The target was the FAD assembly factor SdhE from an unclassified Sandarakinorhabdus.

Target sequence: MSHDHRLRRLNFRAWHRGTKEADLLIGGFATRYAAGWNDAELRWFEAILDEQDVDVMGWAFGTIAVPPAFQGPLMDDLKKLDYVAVAMR

Starting nanobody sequence: EVQLVESGGGLVQPGGSLRLSCAASGGSQDDELMGWFRQAPGKEREFVAAIFLNSGRTAYADSVKGRFTISADNSKNTAYLQMNSLKPEDTAVYYCAKHRPDGRIDWGQGTLVTVSS

The predicted pose of the binder on its target:
């Protein structure tokens, strides 16, 4: 799978979560950051996309403790929430 | 058609406070997201703050965290931006935006905030 194909697929998955709030948060995050990700970062985000949206949003909002497997710089970026601005462009 | 009307802008000294309001008319009460953006002269429009209308959760640009507070009164279709500890770099035209359930975004015409001694 080419890098560009992988990016298009993850962006589609990120924006089609099934609720508007999850689409805006997860989709906005992918749109803001994904173009600059290396393979390990892409794997991290693809694993995030396999998780339940209620958990991902709880991690981002700080209402649910982040599992060790997901901790790191990208989770720190997810918690910033400023990428929701992408949904308003 | 949804109309957004910003108010509360003005001239204020550094360290001062202002409260902006954004009243929406003709819109859906189930909108997902309202936010504030600003544009200083010669610069691109930048994100300031947003609020998820259903959950009440908020997001802020790093430059305003701890100084600005966004809130909403869904019964009045109004969002507020409380701006404290204002700095000259906060000088800008502030725009309200509202994300509708159908994915469309409505923009206000802007309110000028000038922070100057």

All structures and binding changes described here were computational predictions, not experimental observations.

The binder with F52I, in CDR2 (numbered sequentially along the chain), was a weaker predicted hit than the starting design, which remained the incumbent, or best design so far. The nanobody's F52 had rested against the target's E21, L24 and V84, but with isoleucine there the complex could not be modelled with confidence. Isoleucine is also hydrophobic, so the loss probably reflected the missing reach and flat face of the ring.

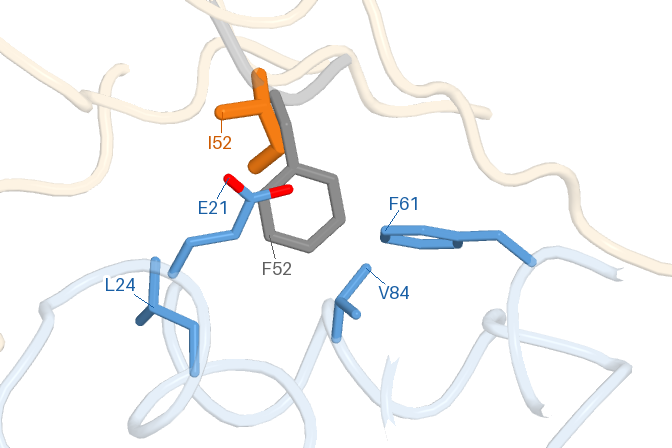
F52I laid onto the incumbent's pose, with the old side chain in gray, the new one in orange and target residues E21, L24, F61 and V84 in blue. Here and below, any dashes link polar atoms that lie close in one sampled model; the text goes by what most predictions agree on, which may be fewer bonds.

The binder bearing D102N, in CDR3, was predicted to perform like the incumbent, and the mutation was not kept. Aspartate had only grazed the target's K20, and asparagine found no steady partner. The binder's L33 also lost its contact with target L24. Apparently the negative charge at position 102 contributed little.

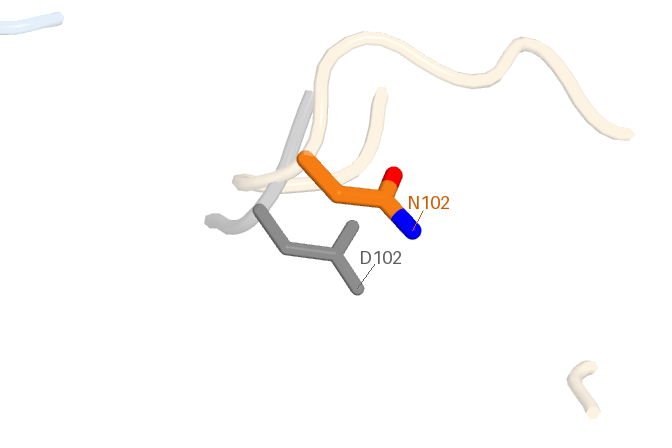
Close-up of D102N, with no target residue near enough to be drawn.

The computed affinity of the S55A mutant came out behind the incumbent's. This CDR2 serine had made a hydrogen bond to the target's E21, and the alanine version had no reliable binding pose. Alanine is essentially serine without its hydroxyl, which suggested that this small polar group helped hold the loop against the target's carboxylate.

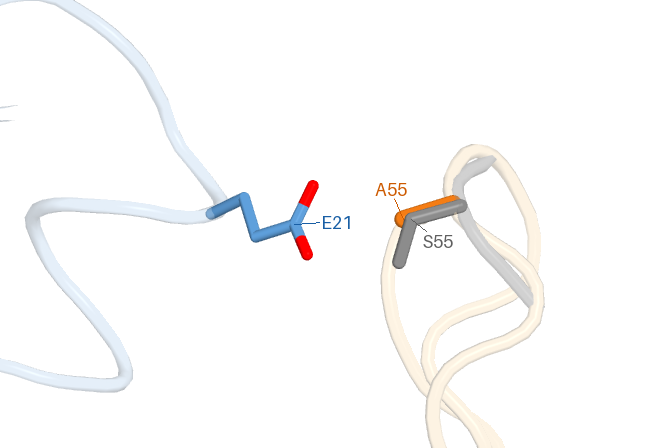
S55A laid onto the incumbent's pose, beside target E21.

With A59S, also in CDR2, the binder was a weaker predicted hit than the incumbent. Alanine's methyl group had sat against the target's L81, while the mutant's placement was uncertain. A hydroxyl is costly to bury without a hydrogen-bonding partner, and a leucine side chain offers none, which may explain the loss.

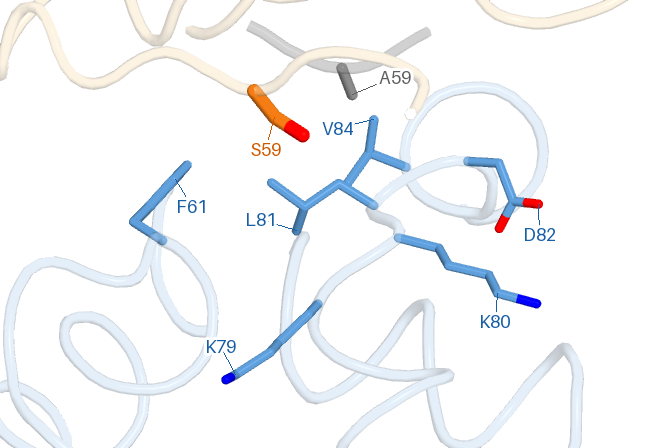
A59S among target residues F61, K79, K80, L81, D82 and V84.

The binder bearing G35N underperformed the incumbent in the predictions. This CDR1 glycine had made only glancing contact with the target's M88, and no convincing complex emerged with asparagine. Having no side chain can be useful: glycine may have left room for the methionine or for the nanobody's own neighbouring residues.

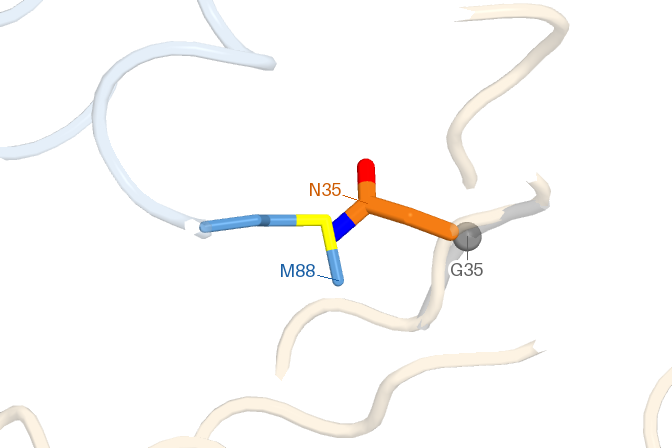
G35N superimposed on the incumbent's pose, near target M88.

The predicted affinity of the E32I mutant came out about even with the incumbent's. In CDR1, glutamate had leaned against the target's K20, and isoleucine kept that contact while also reaching target L24. The added hydrophobic contact may have been offset by a lost attraction to the lysine. With no clear gain, the binder kept E32.

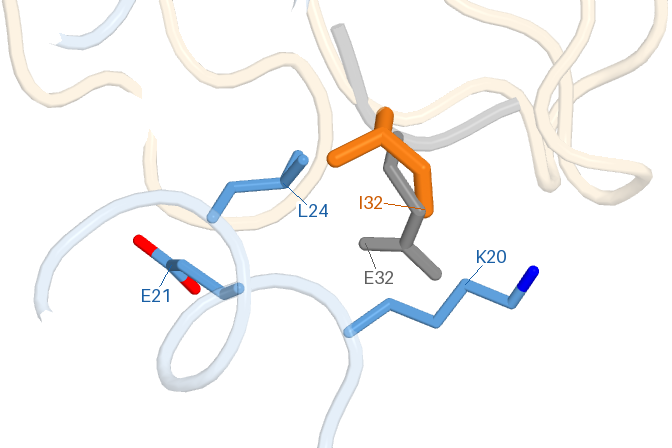
E32I with target residues K20, E21 and L24.

The binder with A97I was modelled as a weaker hit than the incumbent. Alanine, at the base of CDR3, had just brushed the target's M88, and the isoleucine mutant could not be placed reliably. A larger hydrophobic group can suit a methionine when there is a gap to fill, but this site probably lacked room for a branched side chain.

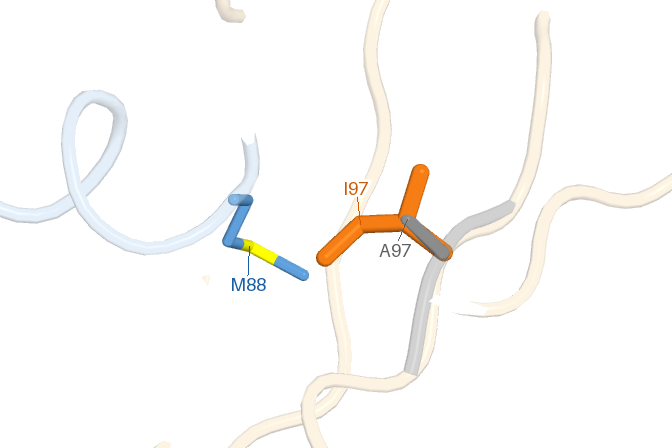
A97I laid onto the incumbent's pose, next to target M88.

The binder bearing T58I, in CDR2, was predicted to underperform the incumbent. Threonine had only a marginal contact with the target's L81, and the mutant's binding mode was uncertain. So faint a contact did not explain the loss, though an effect on the shape of the loop was possible.

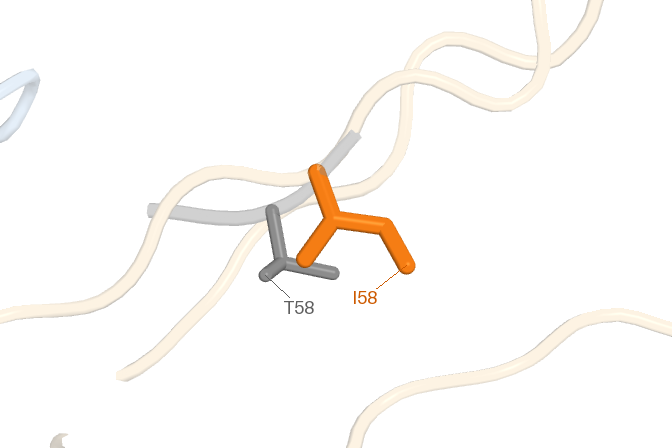
Close-up of T58I, with no target residue within drawing distance.

Set against the incumbent, the F52D mutant came out behind in computed affinity. The ring that had lain against the target's E21, L24 and V84 gave way to a short, charged side chain, and no trustworthy pose remained. Aspartate would cover little of that hydrophobic surface and might also be repelled by the target's glutamate.

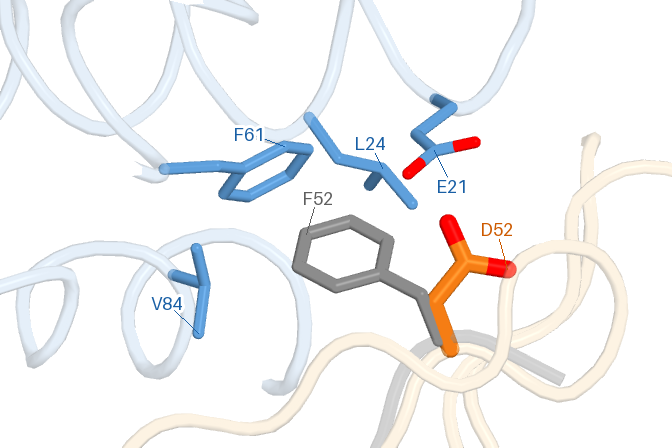
F52D superimposed on the incumbent's pose, with target residues E21, L24, F61 and V84.

With I105L, in CDR3, the binder was a weaker predicted hit than the incumbent. Isoleucine had nestled against the target's M88, whereas the leucine version gave no dependable complex. The two residues share a size and a greasy character but branch at different carbons, so shape seemed to matter here.

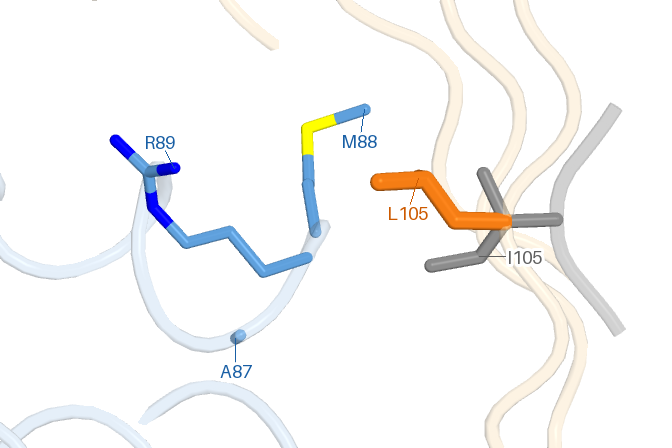
I105L beside target residues A87, M88 and R89.

The binder bearing A59Y fell short of the incumbent in predicted binding. Alanine's contact with the target's L81 gave way to an uncertain pose, plausibly because the tyrosine ring was too large for the space. Together with the serine result, this suggested a site suited to something both small and nonpolar.

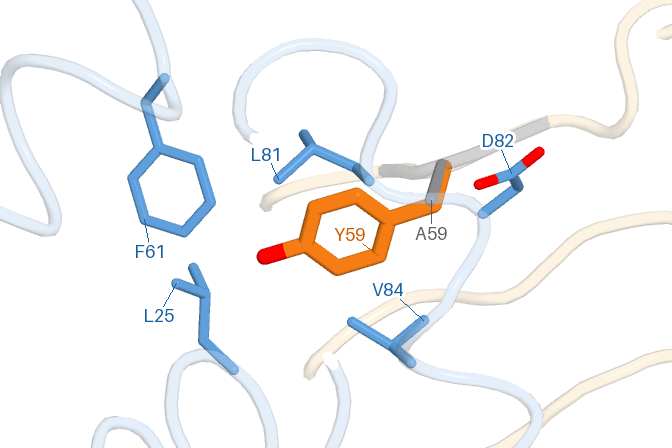
A59Y laid onto the incumbent's pose, among target residues L25, F61, L81, D82 and V84.

The modelled affinity of the F52L mutant trailed the incumbent's. Where phenylalanine had met the target's E21, L24 and V84, leucine yielded no well-defined arrangement. Isoleucine, aspartate and leucine had now all fared worse, pointing to a need for the broad aromatic surface that each of them lacks.

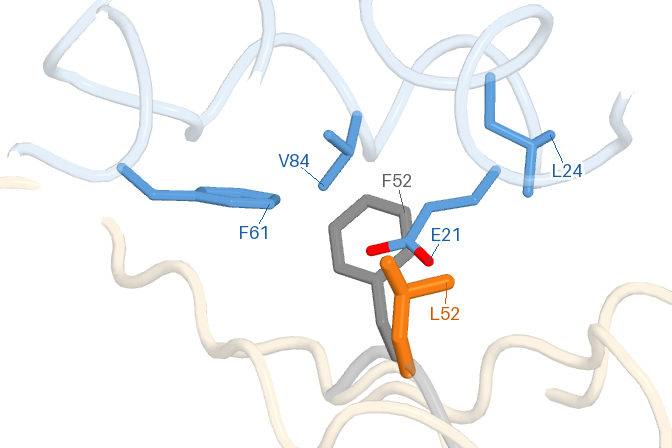
F52L overlaid on the incumbent's pose, with target residues E21, L24, F61 and V84.

The binder with E32W was a weaker predicted hit than the incumbent. Glutamate had lain alongside the target's K20, but the tryptophan mutant could not be positioned with confidence. Since isoleucine had been tolerated here, the bulk of the indole was a likelier cause than the loss of charge alone.

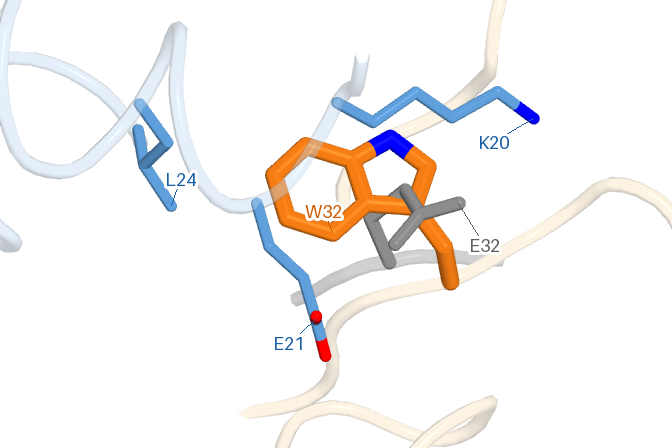
E32W near target residues K20, E21 and L24.

The binder bearing I105T was predicted to outperform the incumbent by a wide margin, and it became the new incumbent. Threonine preserved isoleucine's contact with the target's M88 and added a hydrogen bond to the backbone of target A87. Elsewhere, the binder's L33 gained a contact with target V84.

Like isoleucine, and unlike leucine, threonine branches at its first side-chain carbon, but one of its branches is a hydroxyl. It probably kept a shape that suited the site while bringing a polar group within reach of the target's backbone.

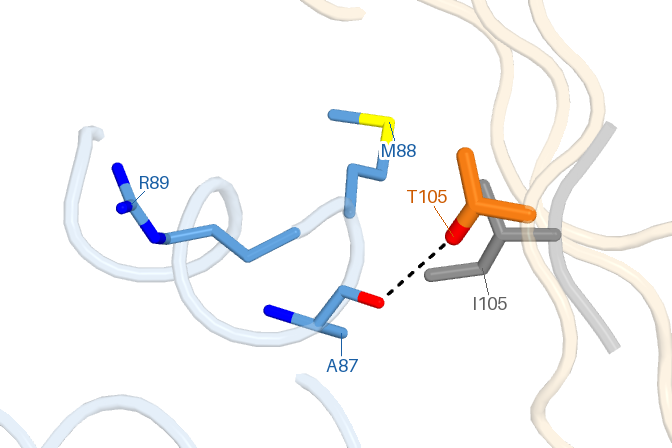
I105T beside target residues A87, M88 and R89.

The computed affinity of the P101D mutant, built on I105T, came out ahead of the incumbent's, and both mutations were carried forward. The backbone of this CDR3 proline had formed a hydrogen bond with the target's K20, whereas aspartate only skimmed that lysine. The binder's E32 gained a contact with target L24, and its L33 lost the one with target V84.

Those contacts did not readily explain the gain. A negative charge near the lysine may have helped at a distance, or removing proline's rigid ring may have let the loop settle more comfortably.

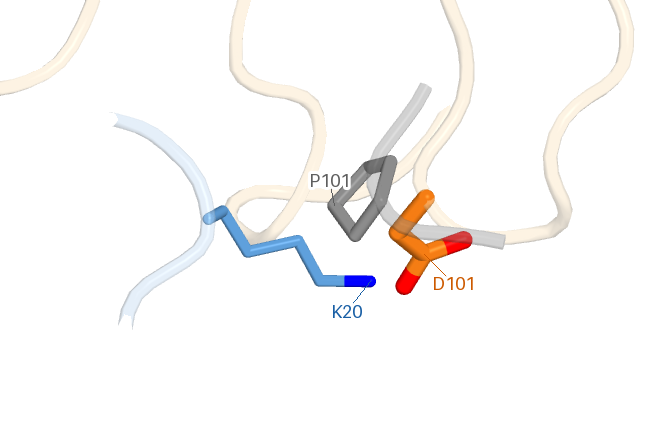
P101D with target residue K20.

With G35R, the binder was a far weaker predicted hit than the incumbent. Glycine had sat just within reach of the target's M88, and arginine left the complex without a credible pose. As with asparagine, crowding was a likely cause, here perhaps compounded by forcing a long, charged side chain into a tight space.

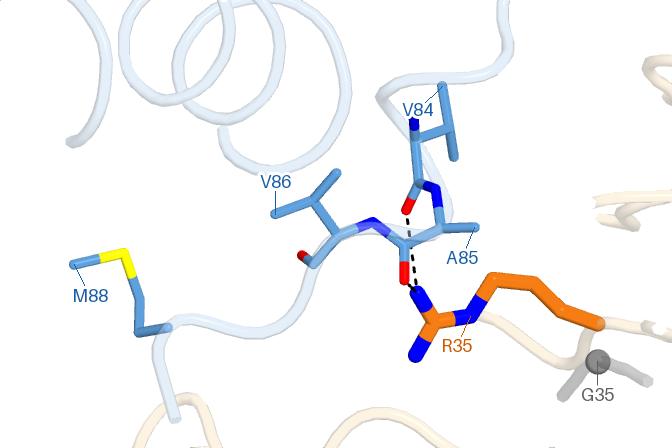
G35R among target residues V84, A85, V86 and M88.

The binder bearing S55F underperformed the incumbent in the predictions. Phenylalanine gave up serine's hydrogen bond to the target's E21 and instead pressed against target E21, M57 and F61. The binder's N54 picked up a hydrogen bond to that same glutamate, and its L33 regained contact with target V84. These additions evidently did not compensate. Both alanine and phenylalanine lack the hydroxyl, suggesting that a hydrogen bond from this particular position was worth more than extra contact area.

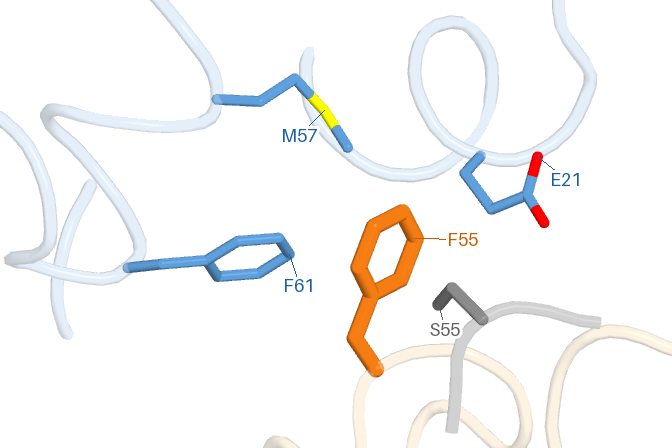
S55F with target residues E21, M57 and F61.

The best design overall carried I105T and P101D, and it was predicted to bind far better than the starting nanobody, with a confidently modelled interface.

Final sequence: EVQLVESGGGLVQPGGSLRLSCAASGGSQDDELMGWFRQAPGKEREFVAAIFLNSGRTAYADSVKGRFTISADNSKNTAYLQMNSLKPEDTAVYYCAKHRDDGRTDWGQGTLVTVSS

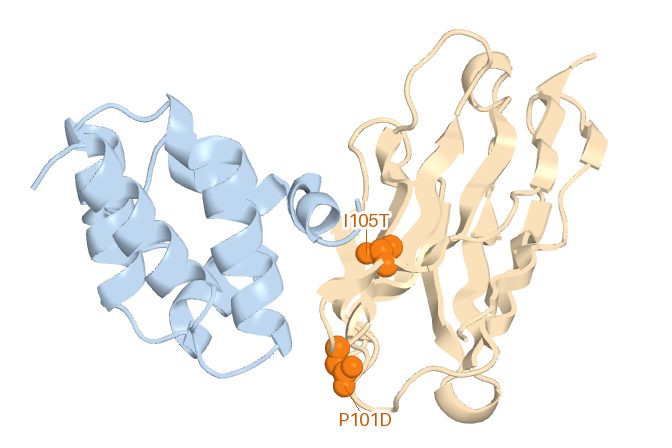
The whole final complex, with the target in pale blue, the binder in pale orange and the side chains introduced by P101D and I105T as orange spheres.

Around the target's A85 to R89, the predictions favored hydrophobic cover combined with hydrogen bonds to the backbone. In the final model, the binder's L33, F37 and T105 gathered around target M88, while its T105 and H99 hydrogen-bonded to the backbone of target A87. Position 105 did best with a small, branched side chain bearing a hydroxyl. Framework aromatics extended this surface, with F47 against target D82 and A85, and W107 against target R89. The binder's L33, F37, F47, H99 and W107 were never mutated, so their roles rested on modelled contacts alone.

In CDR2, the predictions favored an aromatic ring at position 52 to cover target E21, L24, F61 and V84, a serine hydroxyl at 55 to pair with target E21, and a small nonpolar residue at 59 against target L81. The binder's R57, also untested, lay against target F61. Near target K20, aspartate was preferred to proline at binder position 101, while position 102 accepted aspartate or asparagine. Position 32 accepted glutamate or isoleucine, although the retained glutamate ended up close to the like charge of target E21.

The changes to avoid, as far as the predictions went, were adding bulk at binder positions 35, 59 and 97, making 59 polar, and placing tryptophan at 32, isoleucine at 58 or leucine at 105. They also argued against giving up the ring at 52 or the hydroxyl at 55, even for a side chain that touched more of the target.